# Antibody Fv swaps against a MafI family immunity protein

Target, a MafI family immunity protein from Gammaproteobacteria: MNNLIEALNAGKRRGYEERCEIDGASFLFQYAIKKQNNLYYTYFFSVEESQMDVIEDDENEEIQTFRSLDEALSYLINRGAIVEKFSAIKNTLPF

Starting Fv, numbered sequentially along each chain: VH: EVQLVQSGAEVKKPGSSVKVSCKASGYTFTGYLMHWVRQAPGQGLEWIGEILAYIDSTKYNQKFKDRATLTVDKSTSTAYMELSSLRSEDTAVYYCARLNTENKRLGFDVWGQGTLVTVSS VL: DIQMTQSPSSVSASVGDRVTITCKASQSIGNNLAWYQQKPGKSPKLLIYKASNLQSGVPSRFSDSGSGTDFTLTISSLQPEDFATYFCQQHNFYSTTFGGGTKVEIK

Computed backbone of the complex, before any changes:
Amino acid sequence: MNNLIEALNAGKRRGYEERCEIDGASFLFQYAIKKQNNLYYTYFFSVEESQMDVIEDDENEEIQTFRSLDEALSYLINRGAIVEKFSAIKNTLPF
Amino acid sequence: EVQLVQSGAEVKKPGSSVKVSCKASGYTFTGYLMHWVRQAPGQGLEWIGEILAYIDSTKYNQKFKDRATLTVDKSTSTAYMELSSLRSEDTAVYYCARLNTENKRLGFDVWGQGTLVTVSS
Amino acid sequence: DIQMTQSPSSVSASVGDRVTITCKASQSIGNNLAWYQQKPGKSPKLLIYKASNLQSGVPSRFSDSGSGTDFTLTISSLQPEDFATYFCQQHNFYSTTFGGGTKVEIK
């Protein structure tokens, strides 16, 4: 049932991206999580799509480290993640 | 339609326990945090704790951590809040509420109808 | 724990009045602040999420200003259906905390 836990314990990354319209503006959101060396690493990125041409480097990236899966997921949920959408990452992230 | 339907009112004696249920429908139950909140008569809202059904993860208000237990039954999309060692001060309406993260809306957008728990001798 | 201090505890107002309610956090919460309306015998209803965003179906006379520690809910022109109790709420990684509530009563 809980494919996320099994994938993370096997060293696999899980995540997703989506576009949302917020107050008339289109935003891109990217979420990822991995387990490495018994720590959980999270990746969060968000940008208004109209500003993608002016973004330099990885200014909007948040990478955090947690000792437990509970903390890592809670962090991403507080960034707007929906846990059921986590899957194998199809695109290249810095993660 | 997203709905949270709670179990009916309970009358309990001091020292006993109560278990309130909250059945969810209309959304993917395991993907969202479920929160429990109570409101004593004439008083404000008090957070009890939260549970993420996807991994059975719980967090509690420190005030309740020794007496409250949050659980889920994934097969019936039902959350439970059990409060033990009841006192008269635990008389309150108990609510379940979903934290909505769709379209990055971080608020309790759906609440159960509330369950009155009366603790009296 | 983050303490949420809400004031006033009650306000007496007439239809058409501008009503303001303040909420102060004991430490910065960024914009992780929500407002709820509750009528007697009913569950709370979400009005505003993330400090400035109106929930779907909420009239534009409701607004919030502030960030960090100091937030203000404003009802620009009070309507009969707005007589209720209002709660602010923070939700963060560790906990959820509500303000003590503000009862808006008919004058």

All structures and outcomes here were predicted rather than measured, and real binding may differ.

## Trial 1: heavy-chain Y54F + K104R

Y54F + K104R brought a large predicted loss. In the baseline, heavy-chain Y54 in CDR-H2 lay against target N2, L4, V83 and E84, while heavy-chain K104 in CDR-H3 formed a salt bridge with target E18 and a hydrogen bond with Y31. Both swaps were conservative, but the variant could not be placed reliably, leaving the cause open.

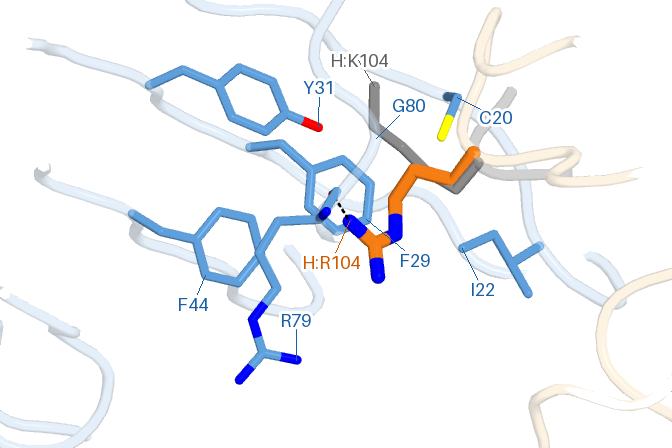
Heavy-chain K104R (old side chain gray, new orange), with target F29, Y31 and G80 in blue. Throughout, dashed lines are the polar contacts of just the one model drawn; the description keeps to bonds found in a majority of the models.

## Trial 2: heavy-chain I55K + T101Q

I55K + T101Q was expected to reduce affinity sharply. Heavy-chain I55 had nestled among target I5, L69, D70 and L73, and heavy-chain T101 had hydrogen-bonded to the target's A81 backbone. No dependable complex emerged, though a charge in that largely hydrophobic patch was a plausible liability.

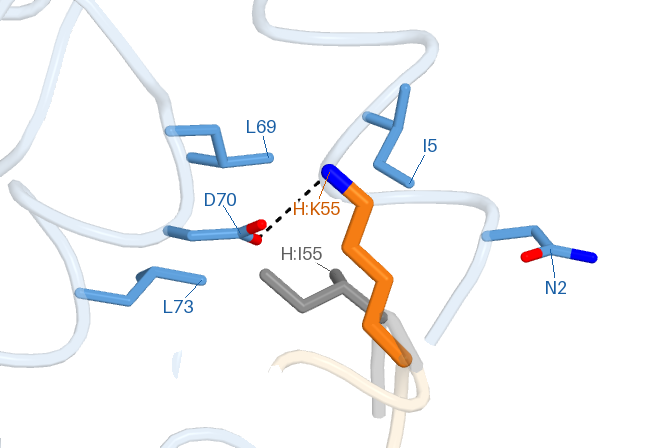
Heavy-chain I55K with target I5, L69, D70 and L73.

## Trial 3: heavy-chain I55V + K104Q + light-chain H91Y

Predicted binding was reduced by I55V + K104Q + H91Y. The swaps shortened a hydrophobic side chain, removed the charge facing target E18 and replaced the histidine bonded to target N78. The new contacts were too uncertain to apportion blame.

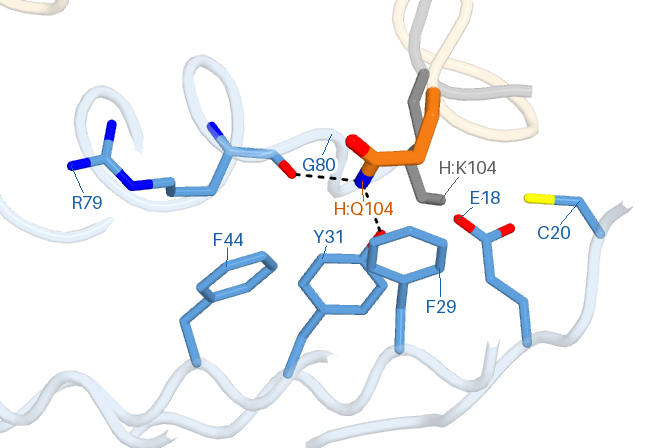
Heavy-chain K104Q with target E18, F29 and Y31.

## Trial 4: heavy-chain I55Y

I55Y alone caused a large predicted loss. The resulting arrangement was unresolved, but the space isoleucine had filled beside target L69 and L73 was probably too tight for an aromatic ring.

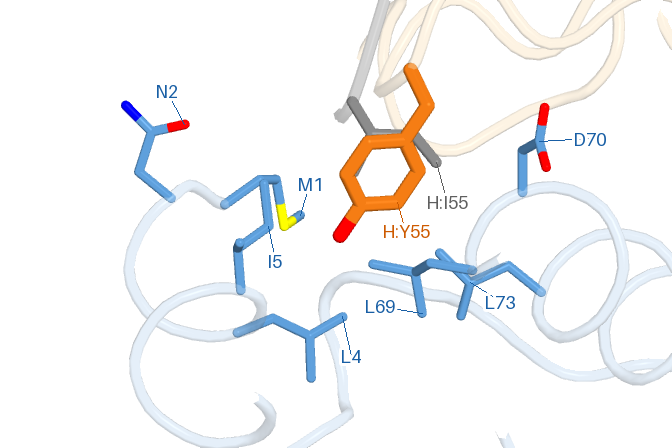
Heavy-chain I55Y with target I5, L69 and L73.

## Trial 5: heavy-chain T101Y

T101Y was expected to reduce affinity. The small CDR-H3 threonine had approached the target loop at G80 and A81 closely enough to bond to its backbone. Tyrosine may have prevented that approach, although no trustworthy structure showed this.

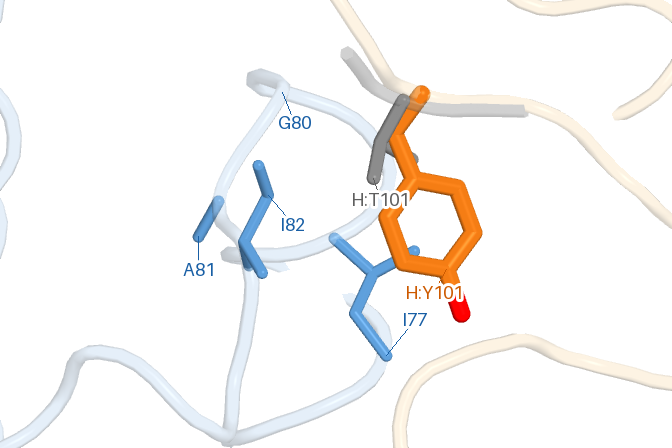
Heavy-chain T101Y with target I77, G80 and A81.

## Trial 6: heavy-chain S57G + L99I

S57G + L99I gave a predicted loss. Glycine removed the hydroxyl bonded to target D70, while isoleucine reshaped a side chain that had only grazed target I77. With the new geometry uncertain, either could have been responsible.

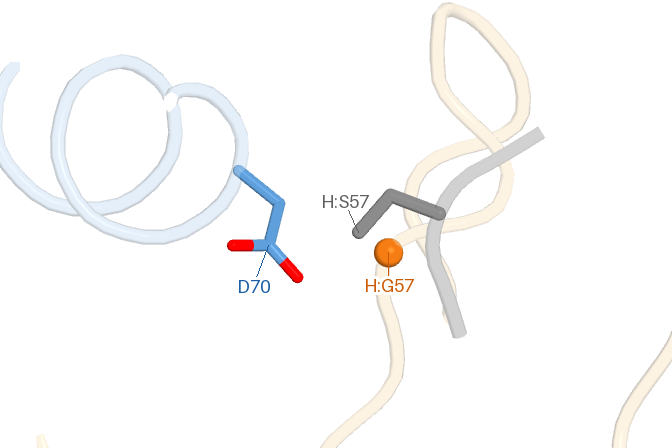
Heavy-chain S57G with target D70.

## Trial 7: heavy-chain Y54I + L99G

Predicted binding fell steeply with Y54I + L99G. The ring covering target V83 and E84 was gone, and glycine may have loosened CDR-H3. No reliable complex was available to test either explanation.

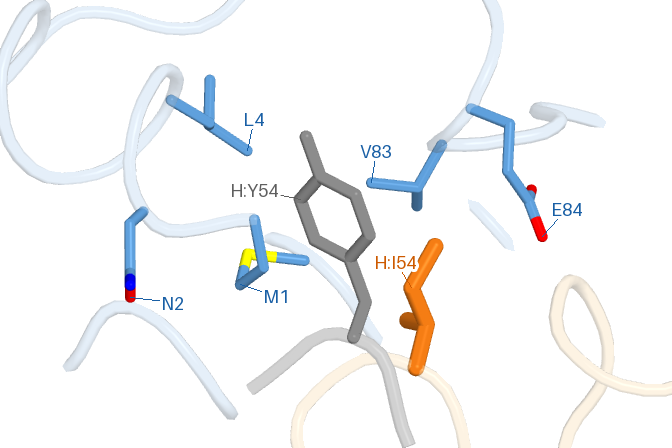
Heavy-chain Y54I with target N2, L4, V83 and E84.

## Trial 8: heavy-chain T28P + Y54L + L106Y

A large predicted loss followed T28P + Y54L + L106Y. Heavy-chain T28 and Y54 had both touched target E84, and heavy-chain L106 had brushed target I77 and N78. Proline's rigidity, the missing ring or the added bulk could each have mattered; the new contacts were unresolved.

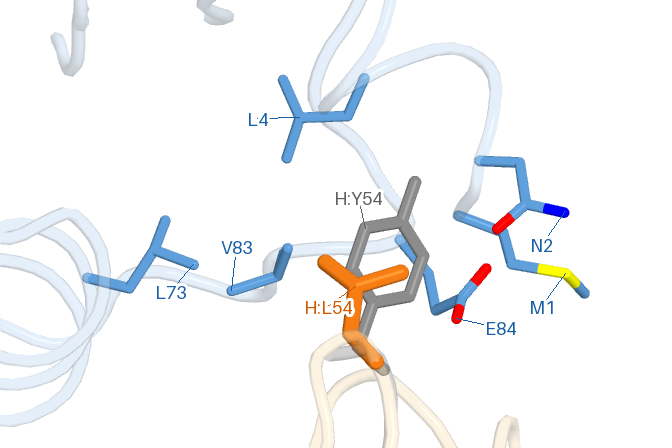
Heavy-chain Y54L with target L4, V83 and E84.

## Trial 9: heavy-chain K59L + K104E

K59L + K104E was expected to reduce affinity greatly. Leucine could not keep lysine's hydrogen bond to target S74, and glutamate put a negative charge where a positive one had met target E18. Repulsion was plausible, but the variant's placement was uncertain.

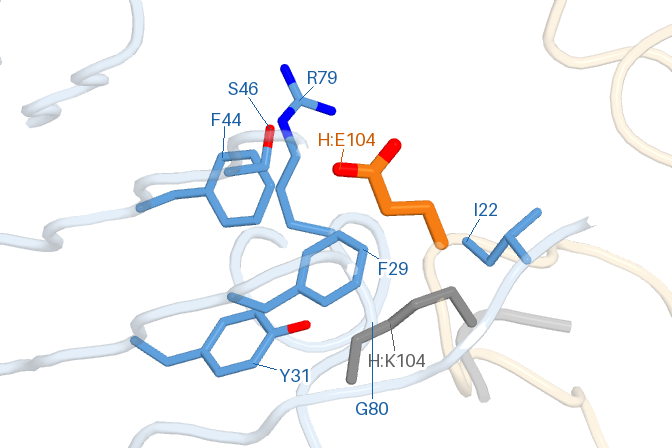
Heavy-chain K104E with target F29, Y31 and R79.

## Trial 10: heavy-chain K59L + K104W

K59L + K104W also produced a large predicted loss, again without a dependable structure. Tryptophan may have crowded the site by target F29 and Y31, or the shared K59L swap may have hurt both trials. The starting design remained the baseline.

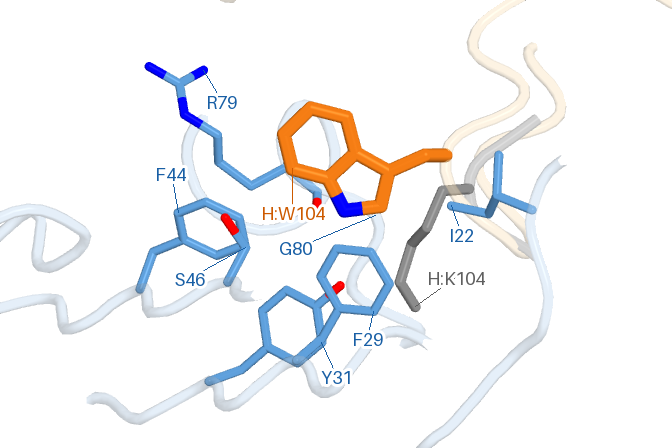
Heavy-chain K104W with target I22, F29 and Y31.

## Trial 11: light-chain H91Y + N92D

Predicted binding improved with H91Y + N92D, and both CDR-L3 swaps entered the baseline. Light-chain N92 had scarcely reached target N78, whereas aspartate formed a salt bridge and a backbone hydrogen bond with target R79. Light-chain Y91 gave up histidine's bond to target N78, while heavy-chain E50 gained one to target S74. The charge pair was the likeliest benefit, though it was not tested alone.

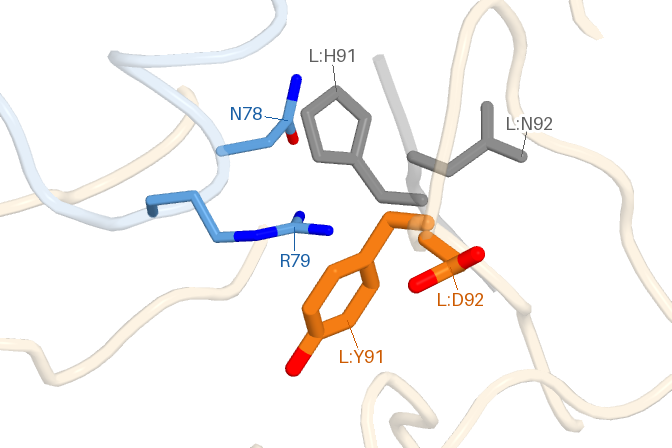
Light-chain H91Y + N92D with target N78 and R79, the old binder overlaid on the new pose.

## Trial 12: heavy-chain L99F

L99F delivered a large predicted gain and was carried forward. Leucine had only skimmed I77 and N78 on the target helix; phenylalanine rested against both. Light-chain Y91 and F93 also gained backbone hydrogen bonds to target N78. The ring seemed to fill a gap and help seat both chains.

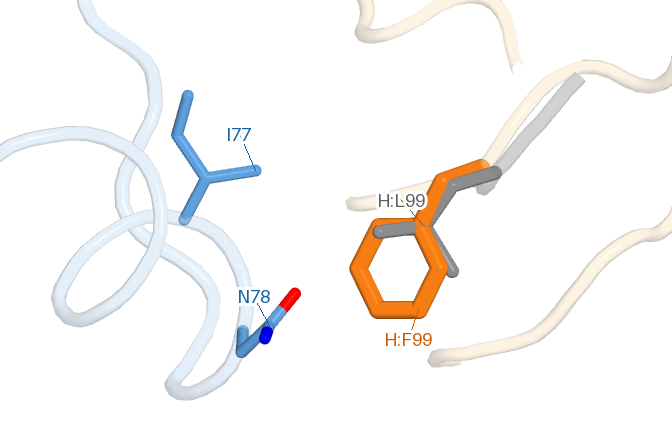
Heavy-chain L99F with target I77 and N78.

## Trial 13: heavy-chain T101S + K104H + light-chain N32Y

Predicted binding was essentially unchanged by T101S + K104H + N32Y, so the baseline stood. Serine exchanged packing against target I77 for a bond to the A81 backbone. Histidine lost the salt bridge to target E18 but still bonded to Y31. In CDR-L1, tyrosine turned a marginal contact with target R79 into packing and a hydrogen bond. Gains and losses may have cancelled.

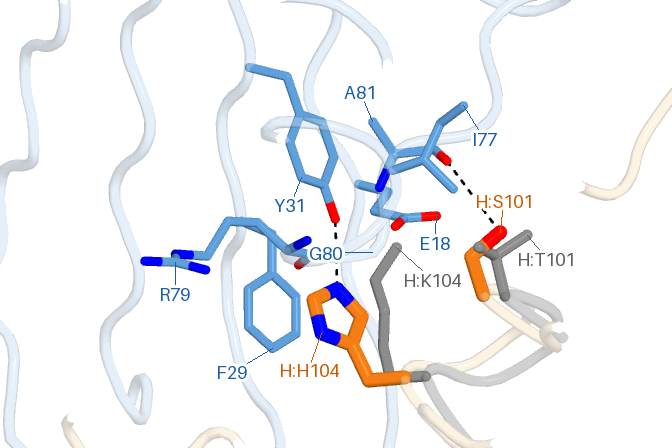
Heavy-chain T101S + K104H with target E18, Y31, I77 and A81.

## Trial 14: heavy-chain G31D + I55V + K104Q

G31D + I55V + K104Q was expected to reduce affinity. The CDR-H1 aspartate bonded to the backbone of target E84 but brought like charges together. Valine touched target D70 instead of N2, I5, L69 and L73, and neighbouring heavy-chain Y54 lost contact with target N2 and E84. Glutamine kept the bond to target Y31 without the E18 salt bridge. Repulsion and poorer hydrophobic packing were both plausible causes.

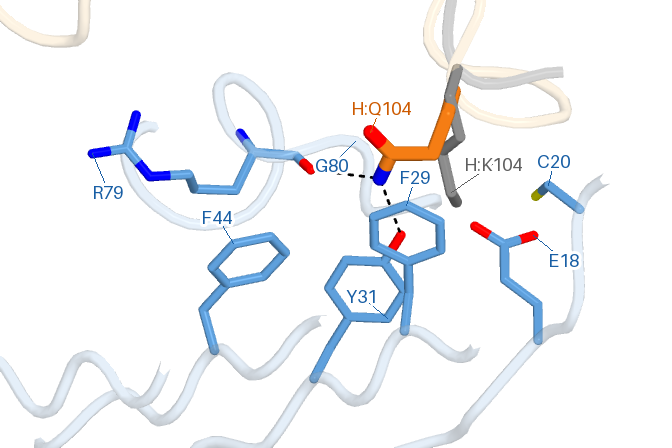
Heavy-chain K104Q with target E18, C20, F29 and Y31.

## Trial 15: heavy-chain K104H + light-chain N32Y + Y94S

K104H + N32Y + Y94S was expected to enhance affinity, and all three joined the baseline. Histidine hydrogen-bonded to target E18 and Y31, and tyrosine again engaged target R79. Light-chain S94 lost its predecessor's contact with target F66, kept E71 and added a backbone hydrogen bond to S74. The advantage over trial 13 could have come from Y94S, from retaining heavy-chain T101, or from both.

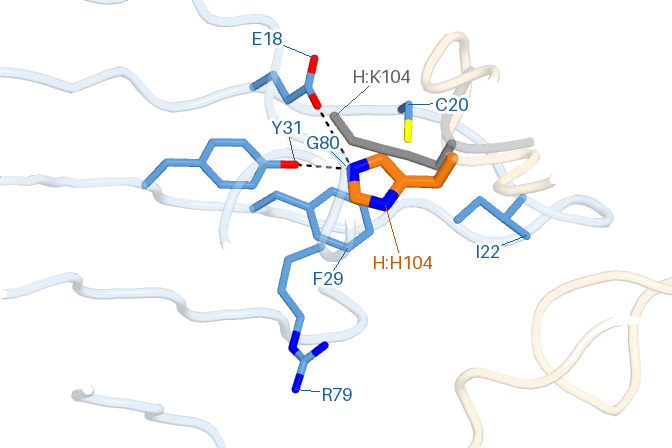
Heavy-chain K104H with target E18, C20, F29 and Y31.

## Trial 16: light-chain Y91K

Y91K led to a predicted loss. Tyrosine had by then only brushed target N78 and R79, and lysine made a backbone hydrogen bond to N78, so local contacts did not explain the result. Elsewhere, heavy-chain E50, K59 and L106 lost contacts with target S74, D70 and G80, respectively, suggesting that the ring had supported the surrounding loops.

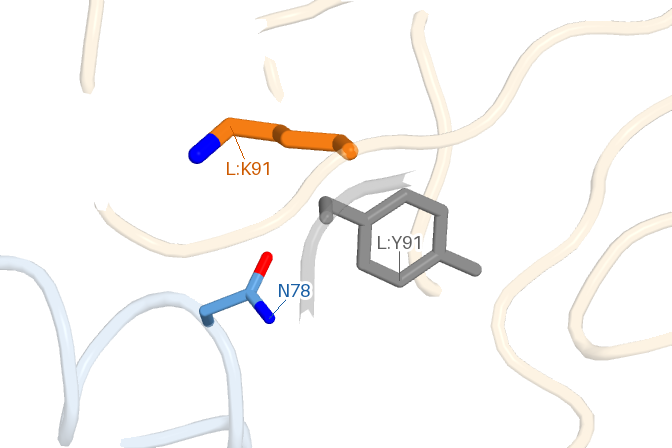
Light-chain Y91K with target N78.

## Trial 17: heavy-chain I55V + S57Y + N103S

Predicted binding was reduced with I55V + S57Y + N103S. Valine hardly reached the target, where isoleucine had met N2, L69 and L73. Tyrosine replaced a hydrogen bond to target D70 with packing, and heavy-chain K59 lost contact with target D70 and E71. Heavy-chain position 103 stayed peripheral, making the CDR-H2 swaps the likelier cause.

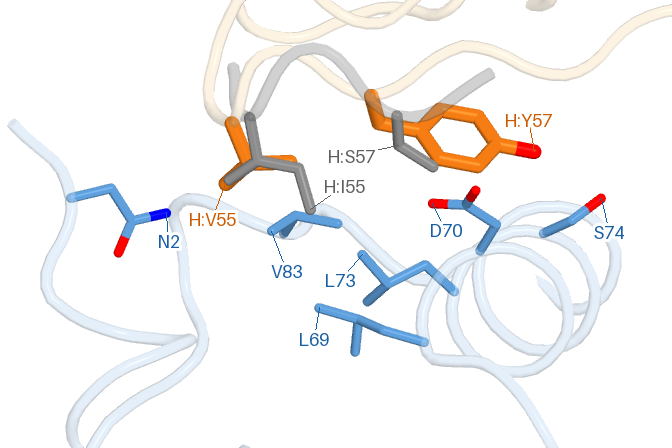
Heavy-chain I55V + S57Y with target N2, L69, D70 and L73.

## Trial 18: heavy-chain H104Q

H104Q left predicted binding about the same and was not kept. Glutamine retained contact with target F29 and the bond to Y31, while trading the bond to E18 for one to the R79 backbone. This site apparently accepted more than one polar side chain.

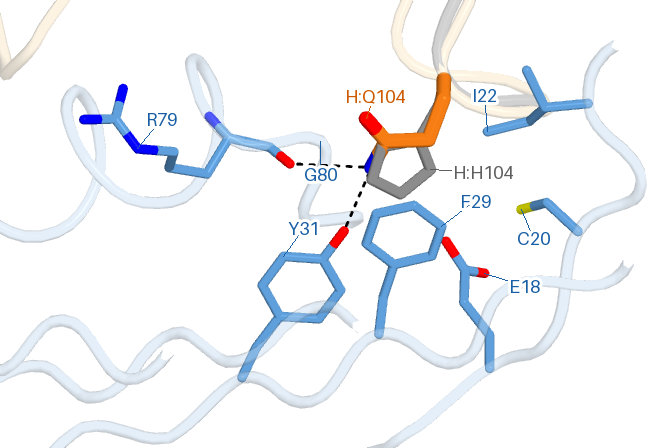
Heavy-chain H104Q with target E18, F29, Y31 and R79.

## The best design and what the predictions favored

The best design came from trial 15: VH: EVQLVQSGAEVKKPGSSVKVSCKASGYTFTGYLMHWVRQAPGQGLEWIGEILAYIDSTKYNQKFKDRATLTVDKSTSTAYMELSSLRSEDTAVYYCARFNTENHRLGFDVWGQGTLVTVSS VL: DIQMTQSPSSVSASVGDRVTITCKASQSIGNYLAWYQQKPGKSPKLLIYKASNLQSGVPSRFSDSGSGTDFTLTISSLQPEDFATYFCQQYDFSSTTFGGGTKVEIK

It carried heavy-chain L99F + K104H and light-chain N32Y + H91Y + N92D + Y94S, with a confidently modelled interface and a large predicted gain over the start.

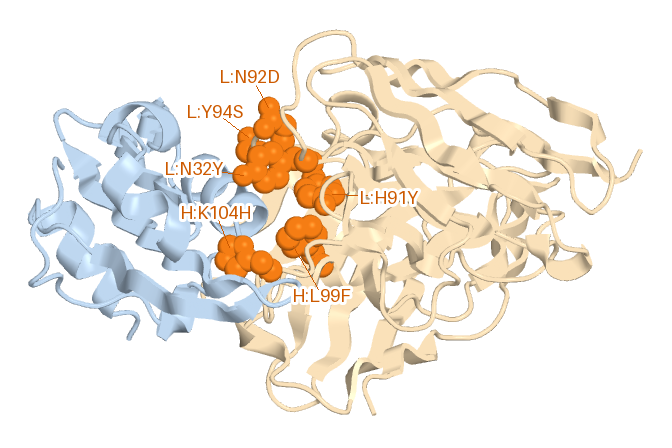
The final complex, with the target pale blue, the binder pale orange and changed side chains as orange spheres.

The predictions most clearly favored phenylalanine at heavy-chain 99, against target I77 and N78. They also favored light-chain D92 and Y32 around target R79 and a small serine at light-chain 94, although each arrived with other swaps. Tyrosine was preferred to lysine at light-chain 91. Heavy-chain 104 suited a hydrogen-bonding partner for target Y31, with histidine and glutamine comparable and a positive charge apparently unnecessary.

Among the original heavy-chain residues, the predictions supported keeping I55 against target L69 and L73 and a small T101 beside target G80; tyrosine alone at either position reduced predicted binding. Combined swaps gave weaker support for preserving heavy-chain Y54, S57 and K59, and for avoiding valine at heavy-chain 55 or acidic side chains near target E18 and E84.